Tuning a minibinder against an Oscillospiraceae DNA-binding protein

The target was a DNA-binding protein from Oscillospiraceae, or possibly one domain of it: MTQEQLRKKLERQFKKYPDCVFPEDVSKMLRLGINTVYHMLKGNLISCYLVTNKYHVAKQDVIDFVLASGYTECISPTDQRKEIQKYCAKEPRTASEISSILGVSNQYCRKVLLAPMCREKMLESYVSSGNDRFKGVVLYRYKKQQPGRGSKK

The starting binder had 89 residues: GRSRRLRRLYRRARRQMRRMFRELQRSIFNLTRDLLRDDDDEDEEQDEEHFQQFAQQSQQGGQQGSARQRMYQRMQQMFMRQMQQALQQ

Here is the predicted structure of the unmutated complex.
């Protein structure tokens, strides 16, 4: 998913809010405590301006903040699963290689992505055989459901 | 005394910063998840665009300066300013 597609989704989600919003609106839009919002505005994490002791925030600046805060790095597990399948289809990969490609922590990759994918048979895991220098390393591969139609053994 | 008060101020500011980080991370994750779950109809085009975006990152020499990393750095700068002000009082 591109940033432009995500911007359009954010614009749709925030359609009910006016073009100029206040801290109370930002709190609802971002699902943050109001004190956190004031701290962010005072610290200039979101572009804003102060008029008559009241913060004014452009709705587009709230959207820009969400896009700039790295939410693309928190793209849904569904999209990340598709990328894992493509990456592991070429050859078996370690959890470290997979987490590195996705830009996520090794622990998040294992618990949230790889373990569920193996349970759902979207991915296969196995321990590297004894002929390899990396004996005992867990590898992940994507196995298409091909019951050996063309060749047997 | 004064040093006890300064240690209390420092711990309080650090806890507030960590809470703010955690709250913000959770908010962005939940907001993004809700947005992406709404629409799963764009399968093939999304996959192709994702792959091309990934290939472009390889050409640009990596993923330096991620948006999340920049946000954390800005929040750290706010924390350091807050502590500096507390120490001057």
């Amino acid at each position: 998913m591109t940033q432009e597609q995500l911007r359009k989704k954010l614009e749709r989600q925030f359609k009910k809010y006016p073009d100029c919003v206040f801290p109370e609106d930002v709190s609802k839009m971002l699902r943050l405590g109001i004190n956190t919002v004031y701290h962010m505005l005072k610290g200039n994490l979101i572009s804003c301006y102060l008029v008559t002791n009241k913060y004014h925030v452009a709705k587009q600046d709230v959207i820009d903040f969400v896009l700039a805060s790295g939410y693309t790095e928190c793209i849904s597990p569904t999209d990340q699963r598709k990328e894992i399948q493509k990456y592991c289809a070429k050859e078996p990969r370690t959890a470290s290689e997979i987490s590195s490609i996705l830009g996520v922590s090794n622990q998040y990759c294992r618990k949230v992505l790889l373990a569920p994918m193996c349970r759902e048979k979207m991915l296969e895991s196995y321990v590297s055989s004894g002929n390899d220098r990396f004996k005992g390393v867990v590898l992940y591969r994507y196995k298409k459901q091909q019951p050996g139609r063309g060749s047997k053994k | 005394g004064r040093s006890r008060r300064l240690r209390r101020l420092y711990r309080r500011a650090r806890r507030q910063m960590r809470r703010m980080f955690r709250e913000l991370q959770r908010s962005i994750f939940n907001l993004t998840r809700d947005l992406l779950r709404d629409d799963d109809d764009e399968d093939e085009e999304q996959d192709e665009e994702h792959f091309q975006q990934f290939a472009q990152q390889s050409q640009q020499g990596g993923q330096q300066g991620s948006a999340r990393q920049r946000m954390y750095q800005r929040m750290q700068q706010m924390f350091m300013r807050q502590m500096q002000q507390a120490l001057q009082q």

The binder's first helix lay along a largely hydrophobic target surface that included Leu10, Leu30, Leu32, Met40, Phe65, Val66 and Tyr71. Its third helix reached the target's His39, Leu45, Ser69 and Glu73. All structures and binding effects described here were computed, and none was measured. Each candidate was made from the current lead and compared with it.

1. The variant with leucine 24 to asparagine and glutamine 82 to isoleucine was predicted to bind more weakly than the starting binder. It could not be placed reliably on the target. Leu24 had nestled among the target's Leu32, Met40 and Phe65, while Gln82 had touched the target's His39. A polar amide in that greasy patch was a plausible liability, although the second change may have contributed.

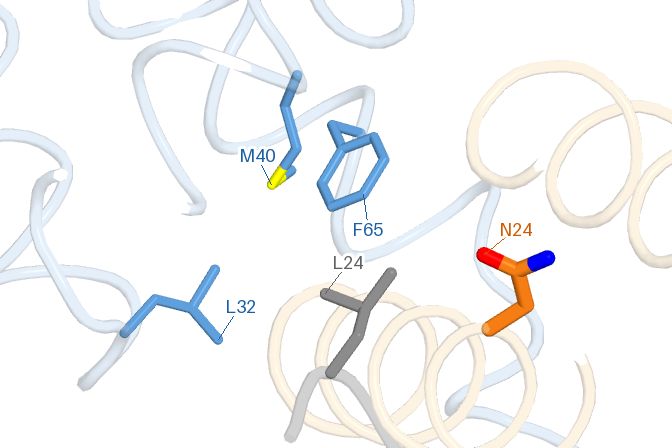
Leucine 24 to asparagine, overlaid on the earlier pose by target Leu32, Met40 and Phe65, with the old side chain gray, the new one orange and target residues blue. Throughout, dashed lines are the polar contacts of just the one model drawn; a bond that most other predictions lack is treated as absent in the text.

2. Glutamine 82 to asparagine, on its own, was probably neutral in predicted binding. Shortening the amide beside the target's His39 apparently cost little, but the modelled pose was uncertain, so the fate of that contact was unknown. The starting binder remained the lead.

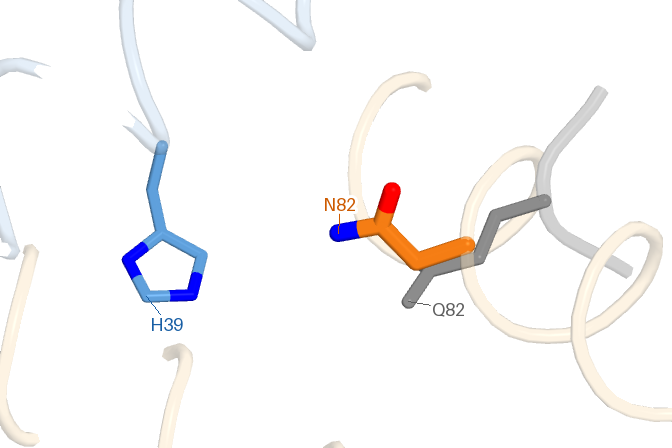
Glutamine 82 to asparagine beside target His39.

3. As I read the prediction, glutamate 23 to leucine with methionine 75 to phenylalanine was a loss for binding. No dependable pose emerged. Glu23 had hydrogen-bonded to the target's Thr36 and Gly33 backbone, which a leucine side chain cannot do. Met75 had rested against the target's Leu45, where a rigid ring might have fitted less easily. Either change could have been responsible.

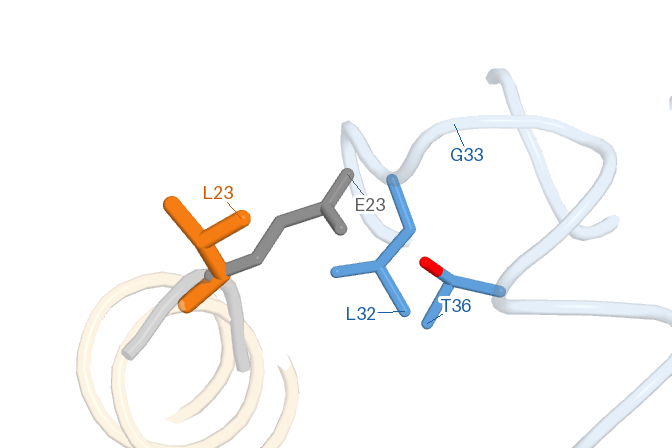
Glutamate 23 to leucine, overlaid on the earlier pose near target Leu32, Gly33 and Thr36.

4. The candidate with glutamine 25 to methionine and leucine 35 to valine was predicted to bind more strongly, and became the current lead. Neither residue at position 25 made steady target contact. Leu35 had touched the target's Lys9, Leu10 and Gln13, with a backbone hydrogen bond to Lys9; in a shifted pose, Val35 met Leu6, Lys9 and Gln13 without that bond. The smaller side chain may have let the helix settle differently, though its effect was not isolated.

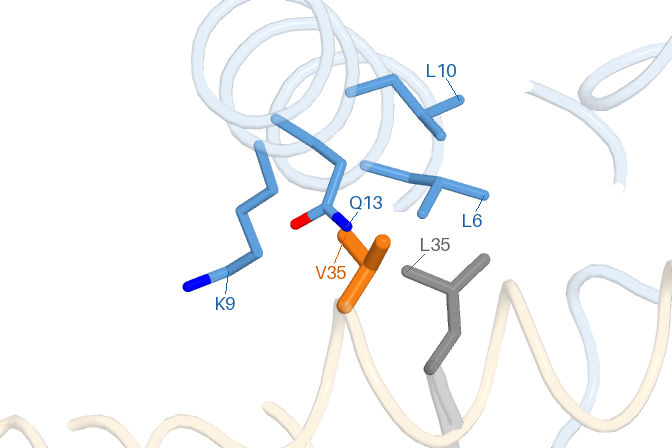
Leucine 35 to valine among target Leu6, Lys9, Leu10 and Gln13.

5. Methionine 25 to isoleucine with glycine 61 to leucine gave a much worse predicted binder, with no trustworthy pose. Neither original residue had steadily touched the target, so contacts did not explain this. Replacing a flexible loop glycine, or adding a beta-branched residue to the helix, might have disturbed the binder's own shape.

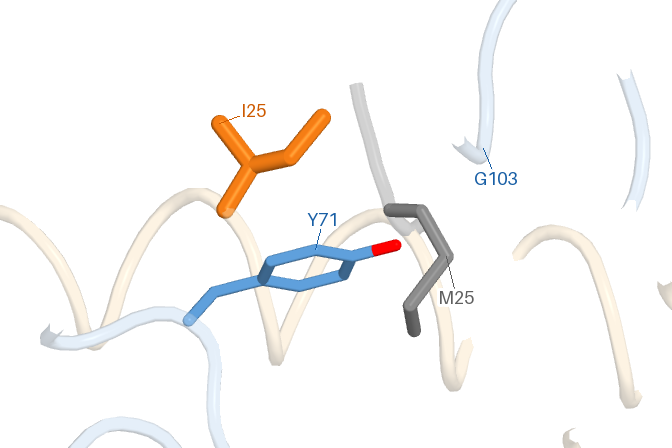
Methionine 25 to isoleucine, overlaid on the earlier pose with target Tyr71 and Gly103.

6. Together, methionine 20 to glutamine, isoleucine 28 to tyrosine and serine 58 to asparagine amounted to a large predicted loss. The model found no convincing placement. Met20 had lain against the target's Thr36 and His39, and Ile28 against its Ser69, while Ser58 had no steady partner. Added polarity at 20 or added bulk at 28 could have spoiled the first helix's fit.

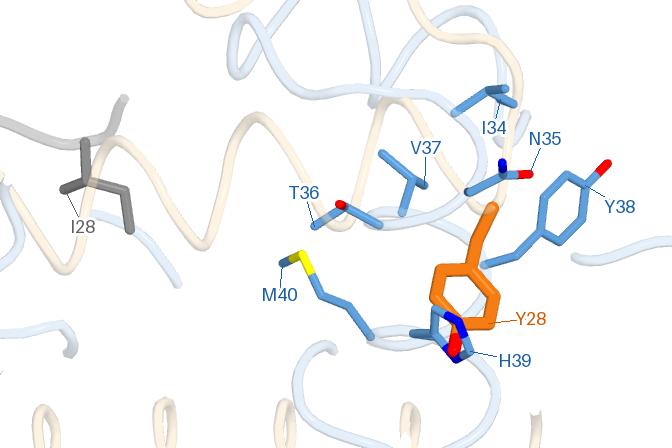
Isoleucine 28 to tyrosine, overlaid on the earlier pose with target residues Ile34 through Met40.

7. The variant with phenylalanine 51 to leucine and serine 66 to proline was predicted to be a far stronger binder, and took over as lead. Neither position had made steady contact before. Now Leu51 leaned on the target's Tyr71, and Pro66 grazed its Glu73. The pose shifted, bringing the binder's Met20 to the target's Met40 and its Leu31 to the target's Leu10, while some other contacts lapsed. Leucine may have suited the aromatic ring, and proline may have steadied the start of the third helix.

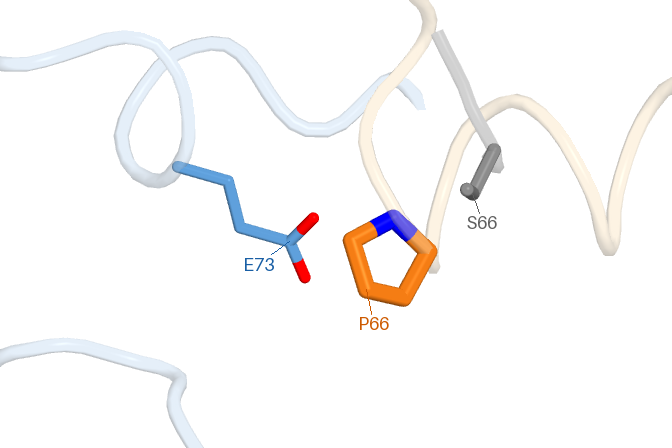
Serine 66 to proline near target Glu73, with the old binder overlaid on the new pose.

8. Leucine 31 to proline with threonine 32 to histidine was expected to bind much worse, and its pose was unresolved. Leu31 had sat among the target's Leu10, Phe14 and Val66, and Thr32 against its Tyr71. Proline in mid-helix breaks a backbone hydrogen bond and would also have surrendered leucine's hydrophobic reach. That made it my main suspect, without clearing the histidine.

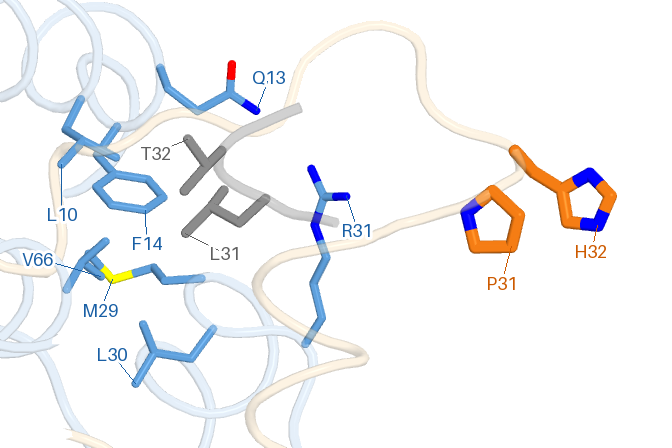
Leucine 31 to proline and threonine 32 to histidine, overlaid on the earlier pose near target Leu10, Phe14, Leu30 and Val66.

9. Threonine 32 to isoleucine was a predicted gain for binding, and was carried forward. Threonine had touched only the target's Tyr71; isoleucine kept that contact and also reached Leu6 and Val66. Both side chains are beta-branched, so the change preserved the basic shape while trading a hydroxyl for more hydrocarbon. Because it came alone, this was the clearest evidence for what a position favored, apparently a fuller nonpolar fit.

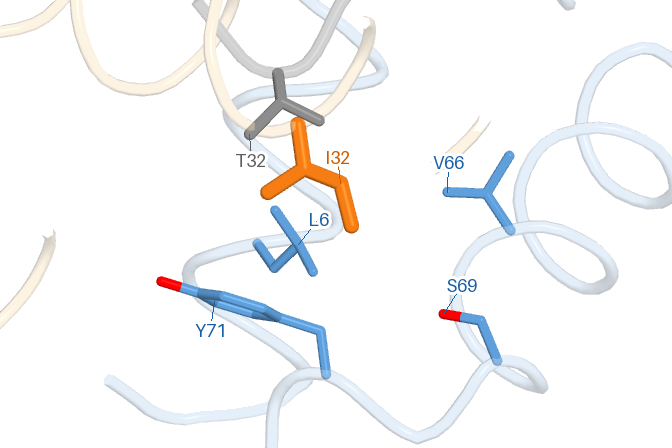
Threonine 32 to isoleucine among target Leu6, Val66, Ser69 and Tyr71.

10. The variant with phenylalanine 54 to histidine and methionine 75 to valine was modelled as far weaker than the current lead. Its position on the target was unclear. Phe54 had covered the target's Ser69, Gly70, Tyr71 and Cys74, whereas Met75 had only brushed its Leu45. A smaller, more polar ring at 54 seemed the likelier cause, though valine might also have destabilized the third helix.

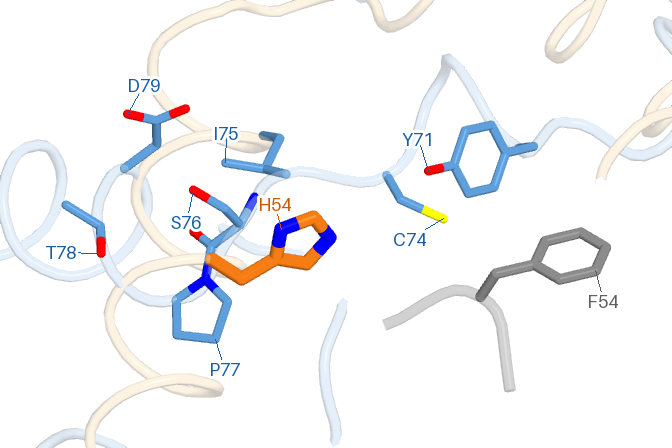
Phenylalanine 54 to histidine, overlaid on the earlier pose near target Tyr71, Cys74, Ile75 and Ser76.

11. Histidine 50 to glutamine with arginine 68 to glutamine was probably better in predicted binding, and became the lead. His50 had rested on the target's Tyr71 and Ser76; Gln50 hydrogen-bonded to the target backbone at Met1, Tyr71 and Cys74. Arg68 had skimmed the target's Ala68 and Ser69, whereas Gln68 bonded to the Ser69 backbone. Flexible amides seemed well suited to these exposed backbone groups. The binder's Ile32 meanwhile lost touch with the target's Leu6.

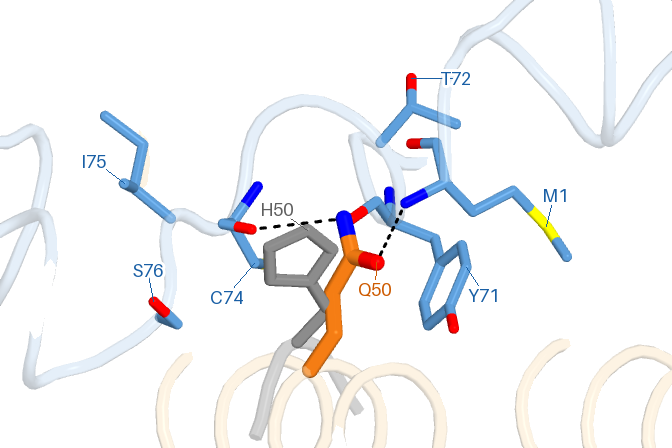
Histidine 50 to glutamine near target Met1, Tyr71, Cys74 and Ser76.

12. By the prediction, glycine 61 to serine with phenylalanine 79 to tyrosine made little difference to binding, and neither was kept. Position 61 still had no steady partner, and Tyr79 met the target's His39 as phenylalanine had, with no new bond from its hydroxyl. Glycine at 61 was therefore apparently not essential.

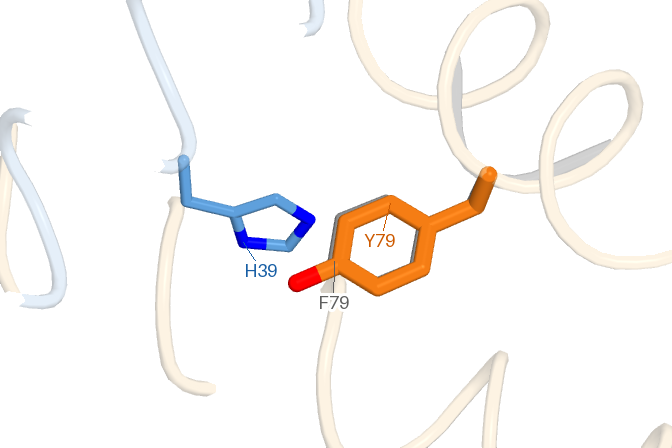
Phenylalanine 79 to tyrosine beside target His39.

13. The candidate with glutamate 48 to leucine, alanine 67 to glycine and alanine 86 to glutamate was predicted to bind more strongly, and became the lead. Positions 48 and 86 made no steady contact before or after. Ala67 had lightly touched the target's Ala68, Ser69, Gly70 and Glu73; Gly67 hydrogen-bonded through its backbone to Glu73. The binder's Gln68 now bonded to the target's Ser69 through its own backbone, and Met71 reached Ser69 too, though Gln50 lost its bond to the target's Met1. Removing a methyl may have allowed a closer approach, but the three changes were not separated.

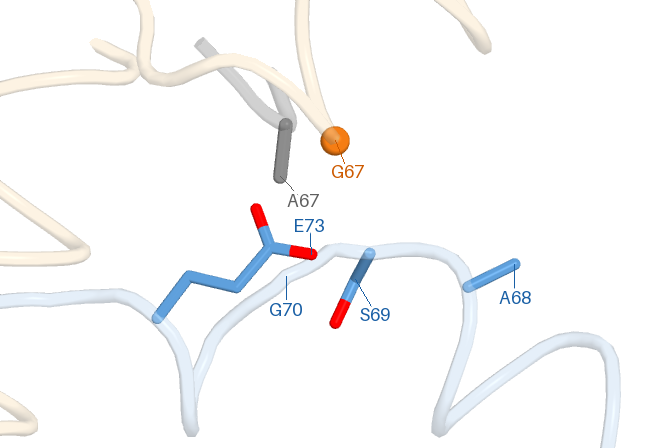
Alanine 67 to glycine near target Ala68, Ser69, Gly70 and Glu73.

14. Leucine 24 to asparagine, glutamine 50 to histidine and arginine 74 to leucine made a much worse predicted binder, without a credible pose. Each removed something plausibly useful: Leu24's fit against the target's Leu32, Met40 and Phe65, Gln50's bonds to the target backbone at Tyr71 and Cys74, and Arg74's at Asn44 and Leu45. Asn24 had now appeared in two weaker candidates, though never alone.

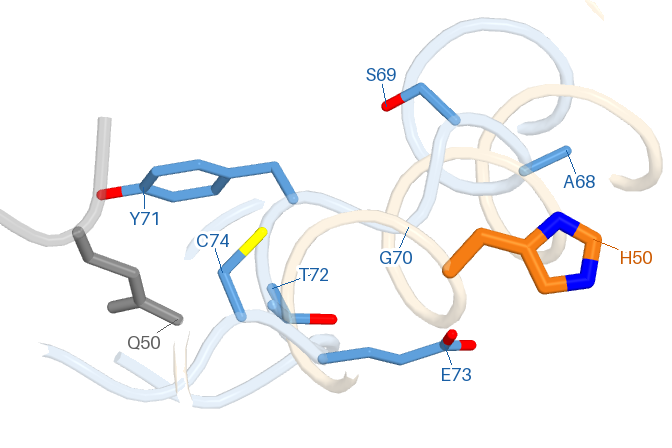
Glutamine 50 to histidine, overlaid on the earlier pose near target Tyr71, Thr72 and Cys74.

15. I read glutamate 49 to glutamine with methionine 71 to leucine as making no real difference to predicted binding, and the lead stood. Glu49's hydrogen bond to the target's Thr78 gave way to faint contact with Ser76 and Pro77. Met71 had lain against the target's Phe65 and Ser69, while Leu71 only grazed Leu45 and Phe65. These looser contacts carried no evident cost.

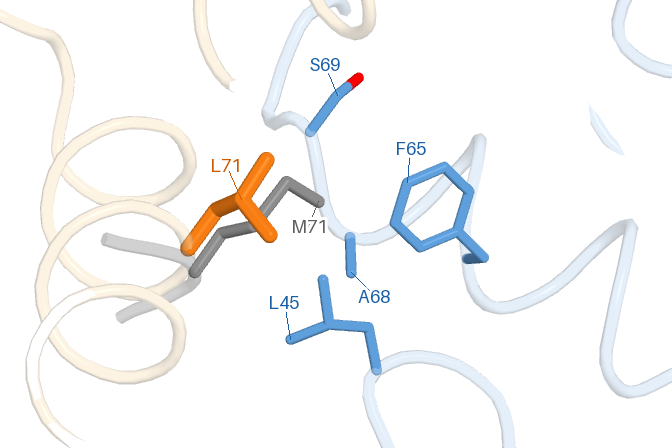
Methionine 71 to leucine near target Leu45, Phe65, Ala68 and Ser69.

The best design overall was candidate 13, which also carried the changes from candidates 4, 7, 9 and 11. It had a confidently modelled interface and was predicted to bind far better than the starting binder: GRSRRLRRLYRRARRQMRRMFRELMRSIFNLIRDVLRDDDDEDEEQDLEQLQQFAQQSQQGGQQGPGQQRMYQRMQQMFMRQMQQELQQ

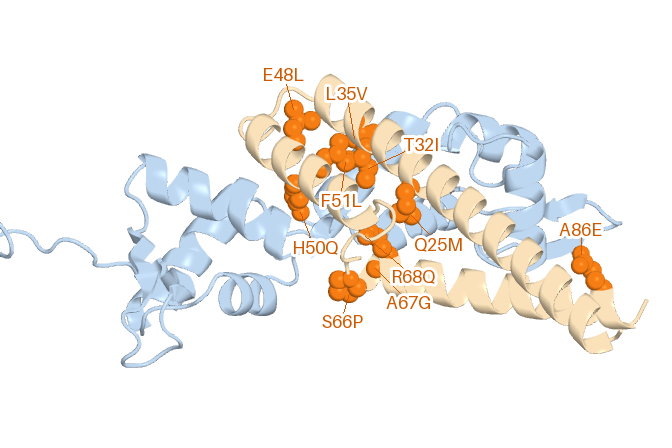
The final complex, with the target pale blue, the binder pale orange and side chains that differ from the start as orange spheres.

For this target, the predictions favored a nonpolar face on the binder's first helix: Met20, Leu24, Ile28, Leu31 and Ile32, against the target's Leu10, Phe14, Leu32, Met40, Phe65, Val66 and Tyr71. Isoleucine at 32 had the most direct support. On the second helix, Leu51 and an aromatic Phe54 met the target's Tyr71. Around these, the favored design supplied hydrogen bonds from Glu23, Gln50 and Arg74, and salt bridges from Asp34, Asp39 and Arg70 to the target's Arg31, Lys9 and Arg12, and Glu73, respectively. Smaller residues at 35 and 67 accompanied predicted gains, while 49, 71, 79 and 82 appeared to tolerate conservative swaps. The predictions argued against polar replacements at 20, 24 and 54, bulky rings at 28 and 32, proline at 31 and removing hydrogen-bonding groups at 23, 50 and 74, although each of these warnings came from candidates with several changes at once.